Substitutions in a nanobody directed at a Moorella DUF6431 domain-containing protein

The surface that the nanobody covers on this DUF6431 domain-containing protein from Moorella comprises the N-terminal strand, a loop bearing charged and aromatic side chains, and a partly helical C-terminal segment. The sequence shown may be one domain of a larger protein. All complexes are modeled and all binding outcomes predicted, with nothing measured.

Target sequence: MQLIFYTTVSPEEYCRQGKNFPFPKLDYCPNCRIKVPPQKHGFFDRNAITADFSGRILIRRYYCQYCHTTFSYLPSFCLPHFQYWLE

Starting nanobody sequence: QVQLVESGGGSVQPGGSLRLSCVVSGYSISNLNNGWFRQVPGKGLEWVSGIRYRDGGTYYADSVKGRFTISQDNAKNTVYLQMNSLKPEDTAMYYCAALRRYRGYDYYEHYWGKGTQVTVSS

Here is the predicted structure of the unmutated complex.
Amino acid sequence: MQLIFYTTVSPEEYCRQGKNFPFPKLDYCPNCRIKVPPQKHGFFDRNAITADFSGRILIRRYYCQYCHTTFSYLPSFCLPHFQYWLE
Amino acid sequence: QVQLVESGGGSVQPGGSLRLSCVVSGYSISNLNNGWFRQVPGKGLEWVSGIRYRDGGTYYADSVKGRFTISQDNAKNTVYLQMNSLKPEDTAMYYCAALRRYRGYDYYEHYWGKGTQVTVSS
Repeated sequence: MQLIFYTTVSPEEYCRQGKNFPFPKLDYCPNCRIKVPPQKHGFFDRNAITADFSGRILIRRYYCQYCHTTFSYLPSFCLPHFQYWLE
Repeated sequence: QVQLVESGGGSVQPGGSLRLSCVVSGYSISNLNNGWFRQVPGKGLEWVSGIRYRDGGTYYADSVKGRFTISQDNAKNTVYLQMNSLKPEDTAMYYCAALRRYRGYDYYEHYWGKGTQVTVSS
């Protein structure tokens, strides 16, 4: 399972800010649906290859202490043609 | 929990056809935006086709338009991709995907299958 946040920030700018990126606040667990903010669970890096960007990006992770699930919190530029999915 | 299971991949000669299936459990596909992506190793993820639940519209990447047809069967909770006139460049791992909006516009839940391999070669 992944959770995606919408952003207009470019991949280059996202990478430049690194761990200081102002991630949108998350107020629920997408697995168990409890309305308690999950705990920050570090980062992992991965390759991101898009039409206009190739490089490594940091992905925020969260942990839900109620259902013991970890999940990734991805910027919307990681999903090609994301705008088709918003409508 | 939402789960997606793809099937129907395999090896086929150029000009052949395959039909991919994606069985969804844990949520109704009529409330999801459903689609297909593909990936060749060393290249980025490529969007192939999608169905938006809002208007039921079907959409295709230019590289597959006229050859591929996406459909879904709400009673079986299954999404299909009919692939005709297959070419060697269609060789890839194909992923079923679904997107659900939750809690307004800032949060989107994205679900993936593990993929099914399609190989088109002589």

Numbering is sequential along each chain and follows no antibody scheme. Target residues are marked as such, and all others belong to the nanobody. Each trial is built on and compared with the template, the best design so far, which changes only when a variant improves on it.

(1) For the H110->L variant, the predicted strength of binding grows greatly. The starting design has no reliable placement on the target. In the variant, this CDR3 residue forms a backbone-to-backbone hydrogen bond with target Q2 and lies against target Q2, I4 and L79. Histidine could make the same backbone bond, so the gain probably comes from leucine's better fit to a largely nonpolar patch. The variant becomes the template.

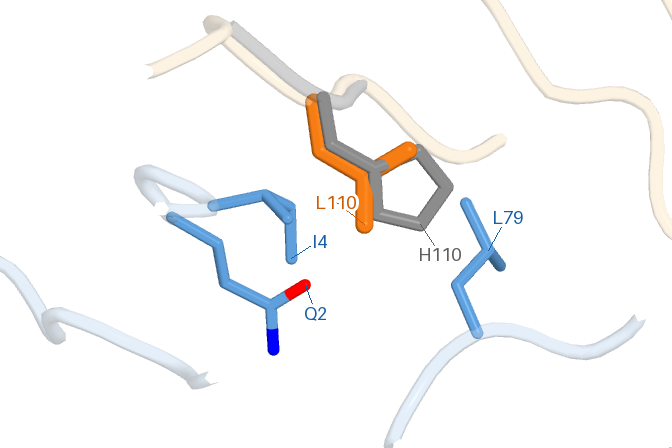
H110->L beside target Q2, I4 and L79, with the old side chain gray, the new one orange and target residues blue, as in all close-ups. In every panel, a dashed line is a polar contact in that particular model; some don't hold up in repeat predictions, and the text doesn't count them.

(2) With R52->D/Y107->L, predicted binding weakens sharply. In the template, R52 of CDR2 rests on target Y84, and Y107 of CDR3 sits among target F5, L26, Y28 and Y73. The variant cannot be placed with confidence, so its contacts are unknown. Both substitutions shorten a side chain that meets aromatic residues, and either could be responsible.

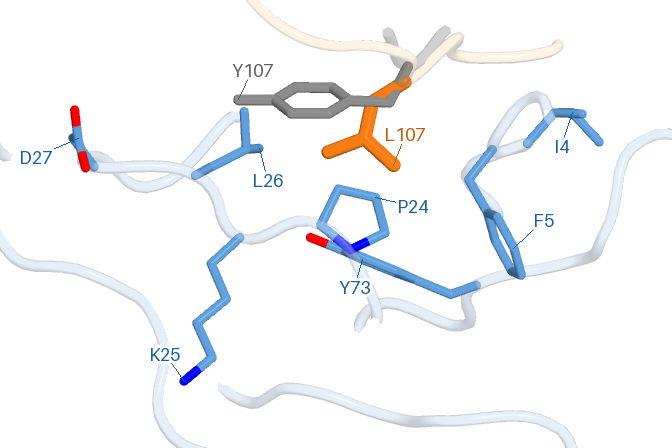
Y107->L with target I4, F5, P24, K25, L26, D27 and Y73.

(3) Should N31->R/Y102->N be made, recognition of the target is expected to improve. Position 31 in CDR1 has no stable contact before or after. In CDR3, Y102 only grazes target Y28, R33 and K35, whereas the compact, polar N102 lies against target Y28 and hydrogen-bonds to it. Elsewhere, Q1 bonds to the backbone of target N31, R52 meets target W85, and Y107 reaches target L3. The asparagine is the likelier contributor, though it is not tested alone. Both substitutions enter the template.

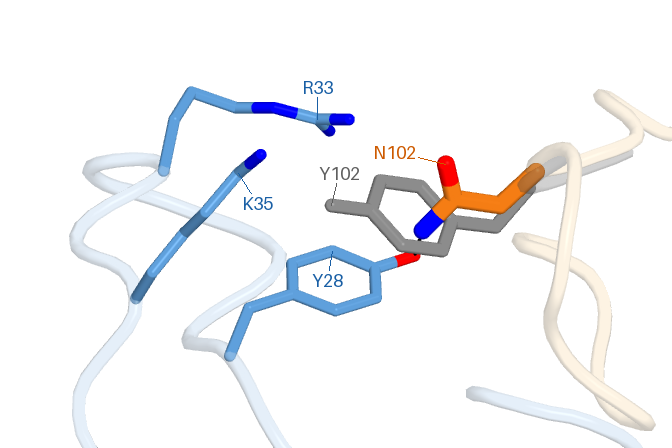
Y102->N near target Y28, R33 and K35.

(4) The R54->K/R101->Y variant is computed to bind about as well as the template. In CDR2, K54 keeps the arginine's contact with target E87 and adds a salt bridge. In CDR3, Y101 lies against the same glutamate, which R101 only brushes. The contacts do not explain why these apparent gains bring no benefit, and neither substitution is adopted here.

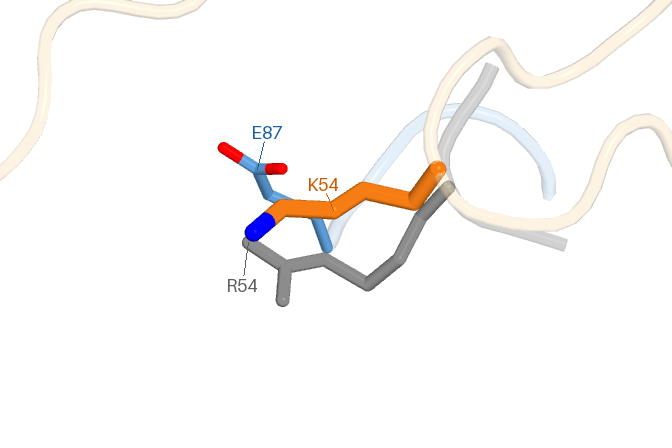
R54->K beside target E87.

(5) For the A97->F/Y105->S variant, the predicted strength of binding grows. Both sites are in CDR3. A97 scarcely reaches target W85, while phenylalanine is large enough to pack against its indole ring. S105 gives up the tyrosine's packing on target D27 and Y28, only skimming the latter. L99 gains target L79 and E109 gains target M1, but F37 leaves target W85, and D106 and Y107 lose hydrogen bonds to the target backbone. Better cover of the tryptophan may outweigh these losses. The pair is carried forward.

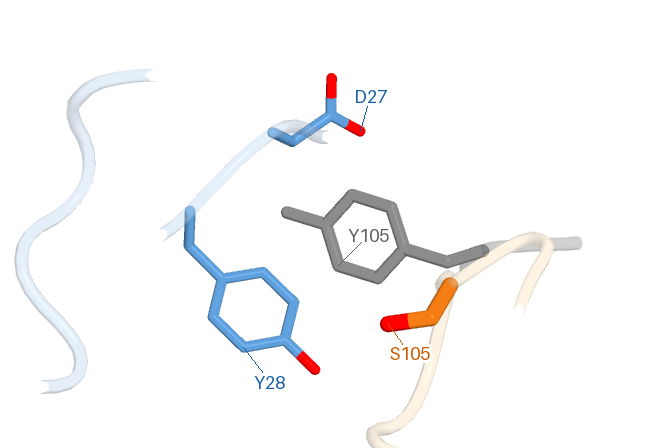
Y105->S next to target D27 and Y28.

(6) With F97->I/Y107->L, predicted binding weakens considerably. Isoleucine still meets target W85, but L107 retains only target F5 and Y73, losing target L3, L26 and Y28. New contacts from F37, D106 and Y108 do not compensate. Y107->L is shared with trial 2, which suggests that leucine fills this site poorly, although both trials include a second substitution.

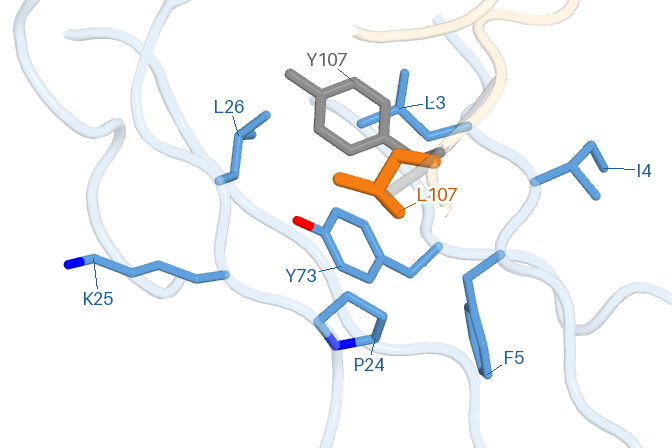
Y107->L among target L3, I4, F5, P24, K25, L26 and Y73.

(7) Should Y59->F/Y111->E be made, recognition of the target is expected to deteriorate. F59 in CDR2 still rests on target Y84, and E111 in CDR3 on target M1. Nearby, N33 loses its hydrogen bond to the backbone of target W85, E109 leaves target M1, and W47 replaces F37 against target P80. Glutamate is plausibly a poorer partner than tyrosine for methionine, but the lost hydroxyl at position 59 may also matter.

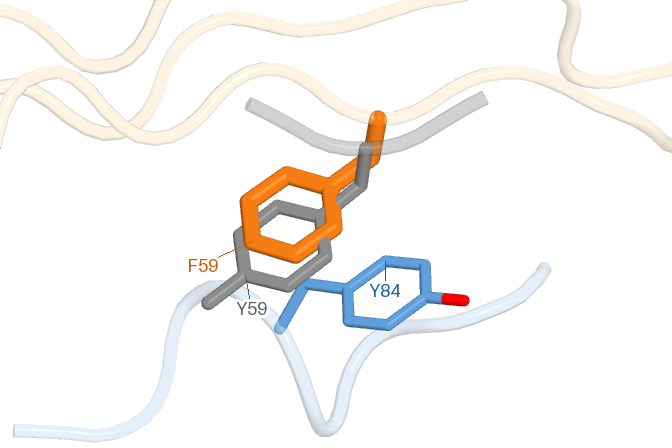
Y59->F against target Y84.

(8) The N34->R/R54->K variant is predicted to leave binding essentially unchanged. N34 in CDR1 has only a marginal contact with target W85, and arginine finds no lasting partner. K54 lacks the salt bridge that R54 makes to target E87 in this template. W47 gains target W85, while L110 loses target L79. Neither lost interaction appears essential, and the template stays as it is.

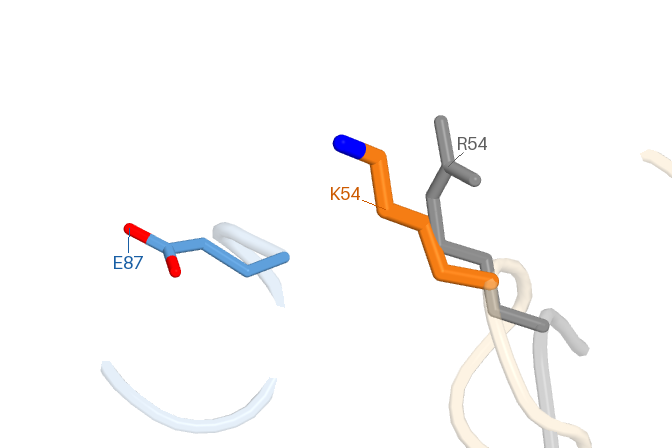
R54->K near target E87.

(9) For the R52->M/R101->H variant, the predicted strength of binding shrinks. Methionine packs against target Y84 and W85, but its side chain cannot donate the hydrogen bond that R52 makes to the backbone of target Y84. The shorter H101 hardly reaches target E87, on which R101 now rests. Added packing by W47 and Y108 does not seem to replace these arginine contacts.

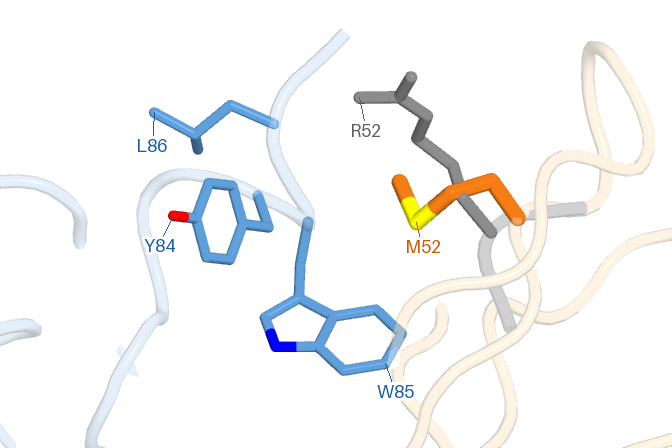
R52->M with target Y84, W85 and L86.

(10) With D106->T/E109->D, predicted binding weakens markedly. Both residues are in CDR3, and position 106 stays at the fringe of target F5, Y6 and P24. E109 lies along target M1, L3 and P30, hydrogen-bonds to target Y28 and forms a salt bridge with target R33. Aspartate keeps only the contact with target M1. Since the charge is the same, the likely cause is a side chain one methylene too short to reach the loop.

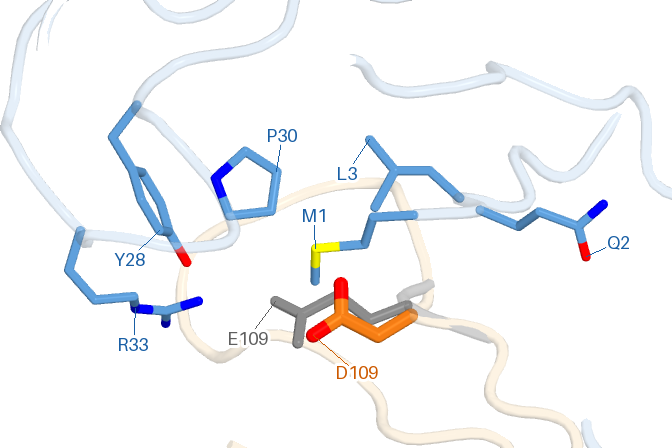
E109->D with target M1, Q2, L3, Y28, P30 and R33.

(11) Should L99->W/R101->D be made, recognition of the target is expected to deteriorate severely. L99 in CDR3 fits among target L79, F82 and W85, and the bulkier tryptophan exchanges target L79 for target L86. D101 loses contact with target E87, as might be expected between like charges. N33 loses its bond to the backbone of target W85, and Y59 leaves target Y84. Crowding and repulsion may both contribute.

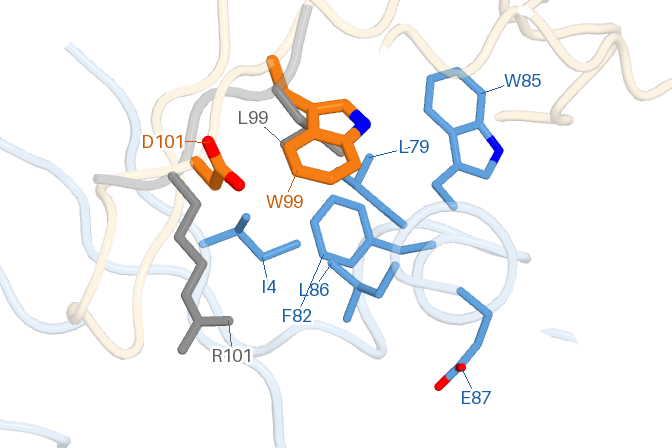
L99->W/R101->D with target I4, L79, F82, W85, L86 and E87.

(12) The R101->V/Y107->F variant is computed to be detrimental to binding. Valine gives up target E87 and only brushes target W85. F107 preserves most of the tyrosine's packing, trading target F5 for target P30. Y108 gains target I4 and L86, but Y59 loses target Y84 and L99 loses target L79. The cost may lie in the shortened side chain at 101, the missing hydroxyl at 107, or both.

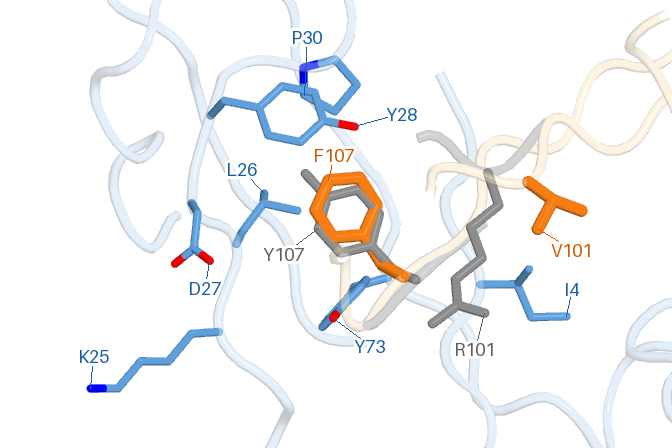
Y107->F, from the R101->V/Y107->F variant, with target I4, K25, L26, D27, Y28, P30 and Y73.

(13) For the Y107->M variant, the predicted strength of binding shrinks. Methionine keeps target L3, F5, L26 and Y73 and adds target I4 and P24, but it loses target Y28, while L110 leaves target L79. This single substitution shows that broad nonpolar contact is not enough here. The site probably prefers tyrosine's flat, rigid ring, and perhaps its hydroxyl, to a flexible chain.

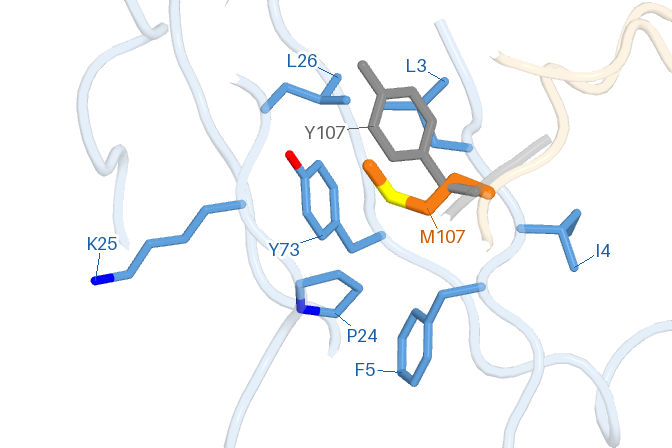
Y107->M among target L3, I4, F5, P24, K25, L26 and Y73.

(14) With R54->K/R101->Y, predicted binding improves. K54 maintains the salt bridge to target E87 and also packs against it, as does Y101 in place of arginine. Y108 joins them, and S105 hydrogen-bonds to the backbone of target D27, while Y107 loses target Y73 and L110 loses target L79. The same pair is neutral in trial 4, so its benefit appears to depend on the substitutions adopted in trial 5, possibly because they let CDR3 close around the glutamate. This variant is the new template.

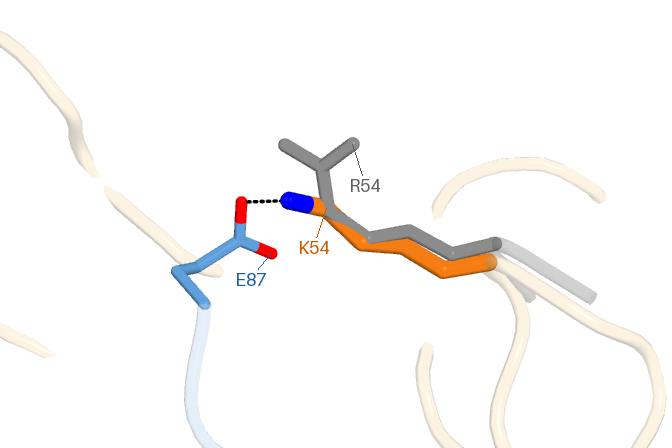
R54->K alongside target E87.

(15) Should L99->H/S105->D be made, recognition of the target is expected to deteriorate greatly. The more polar H99 keeps target W85 but loses target L79 and F82. D105 forfeits the serine's bond to the backbone of target D27 and puts a negative charge near that aspartate. Y59 also leaves target W85, and Y108 no longer packs on target E87. Both substitutions seem chemically mismatched, and their effects cannot be separated.

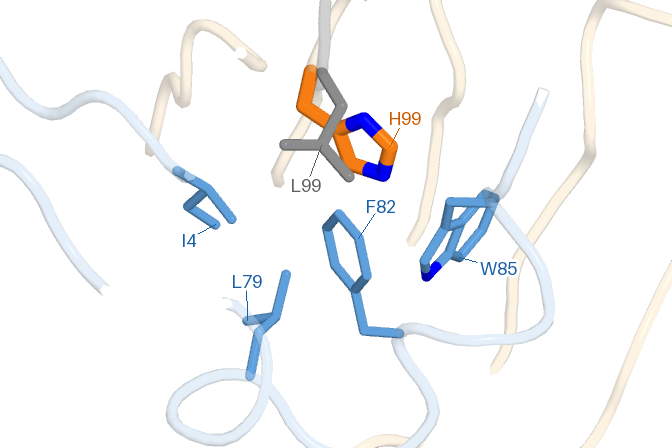
L99->H with target I4, L79, F82 and W85.

(16) The Y108->H variant is predicted to be highly detrimental to binding. Both residues make the backbone-to-backbone hydrogen bond from CDR3 to target I4. Only tyrosine, however, lies against target F82 and E87 and bonds to the backbone of the latter. R52 and Y59 also lose their packing on target W85, and L99 on target L79, despite gains by N102 and D106. Tyrosine apparently bridges the target's two terminal segments, a span that histidine is too short to cover.

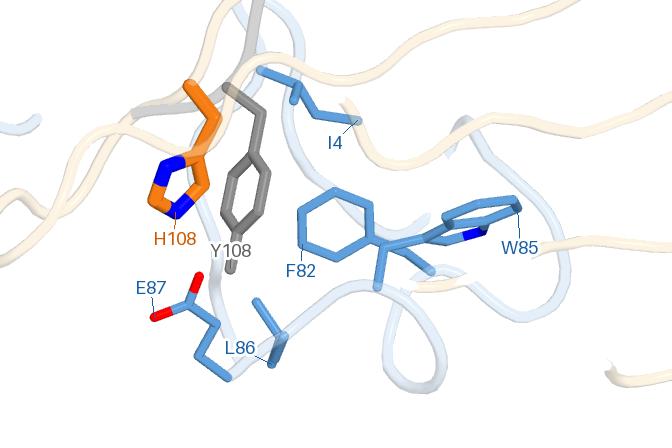
Y108->H with target I4, F82, W85, L86 and E87.

(17) For the Y59->A/R103->P variant, the predicted strength of binding shrinks. Alanine still touches target Y84 but not target W85. Proline removes a faint CDR3 contact with target E87 and may constrain the loop. The backbones of G57 and T58 gain hydrogen bonds to target Y84, but W47 leaves that residue and S105 loses its bond to target D27. Reduced aromatic packing is a plausible cause, though proline may share in it.

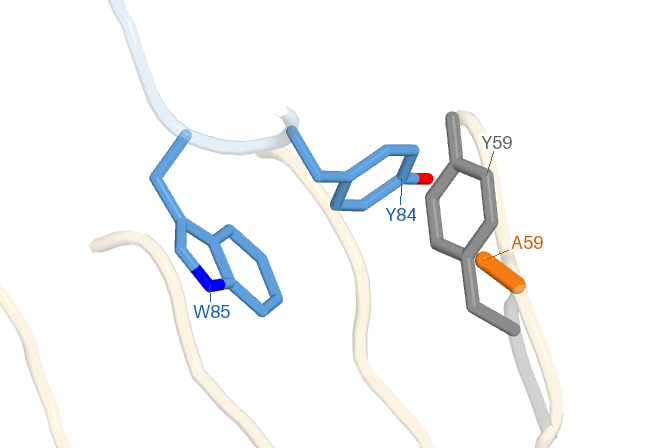
Y59->A beside target Y84 and W85.

(18) With R100->K/Y101->A, predicted binding weakens. Lysine, like arginine, leaves a positive CDR3 charge close to target R33. Alanine has no persistent contact where tyrosine rests on target E87. Y108 also stops packing on that glutamate, and S105 loses its bond to target D27. Removing the ring at 101 is the more evident cause, although it is not isolated.

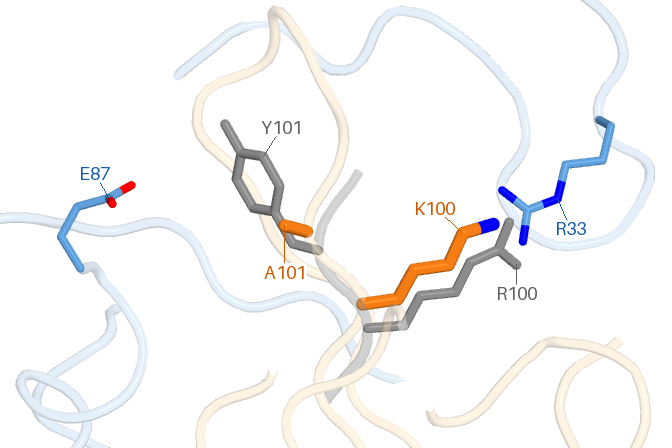
R100->K/Y101->A with target R33 and E87.

The best design overall is that of trial 14, carrying N31->R/R54->K/A97->F/R101->Y/Y102->N/Y105->S/H110->L. It is predicted to bind far better than the starting design, with a confidently modeled interface.

Final nanobody sequence: QVQLVESGGGSVQPGGSLRLSCVVSGYSISRLNNGWFRQVPGKGLEWVSGIRYKDGGTYYADSVKGRFTISQDNAKNTVYLQMNSLKPEDTAMYYCFALRYNRGSDYYELYWGKGTQVTVSS

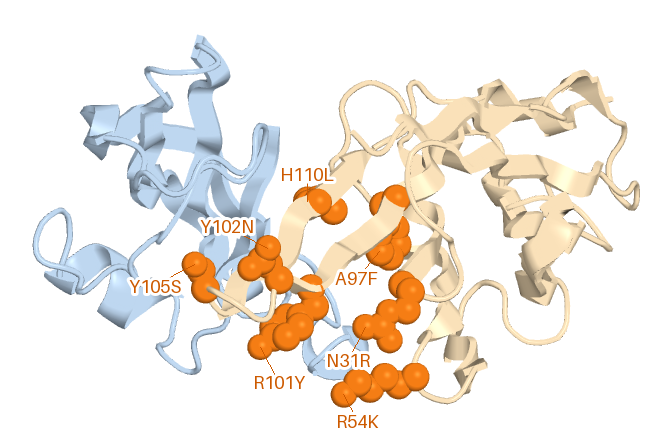
The whole final complex, with the target pale blue, the nanobody pale orange and side chains that differ from the start as orange spheres.

The predictions favor a CDR3 that pairs with the target's N-terminal strand through the backbones of positions 108 and 110. They favor leucine at 110 beside target I4, and tyrosine at 108 to reach target F82 and E87. The target's loop is best served by tyrosine at 107 against target L26 and glutamate at 109 to reach target R33. Small polar residues at 102 and 105 supply hydrogen bonds to target Y28 and D27.

Around target L79, F82, Y84 and W85, the models favor leucine at 99 and aromatic side chains at 59 and 97, supported by framework F37 and W47, with arginine at 52 as a hydrogen-bond donor. Target E87 is best met by a positive charge at 54 and tyrosine at 101. Several of these preferences rest on paired substitutions and remain tentative. The predictions argue against shortening 101, 108 or 109, aliphatic side chains at 107, bulky or polar replacements at 99, and acidic residues facing target D27 or E87.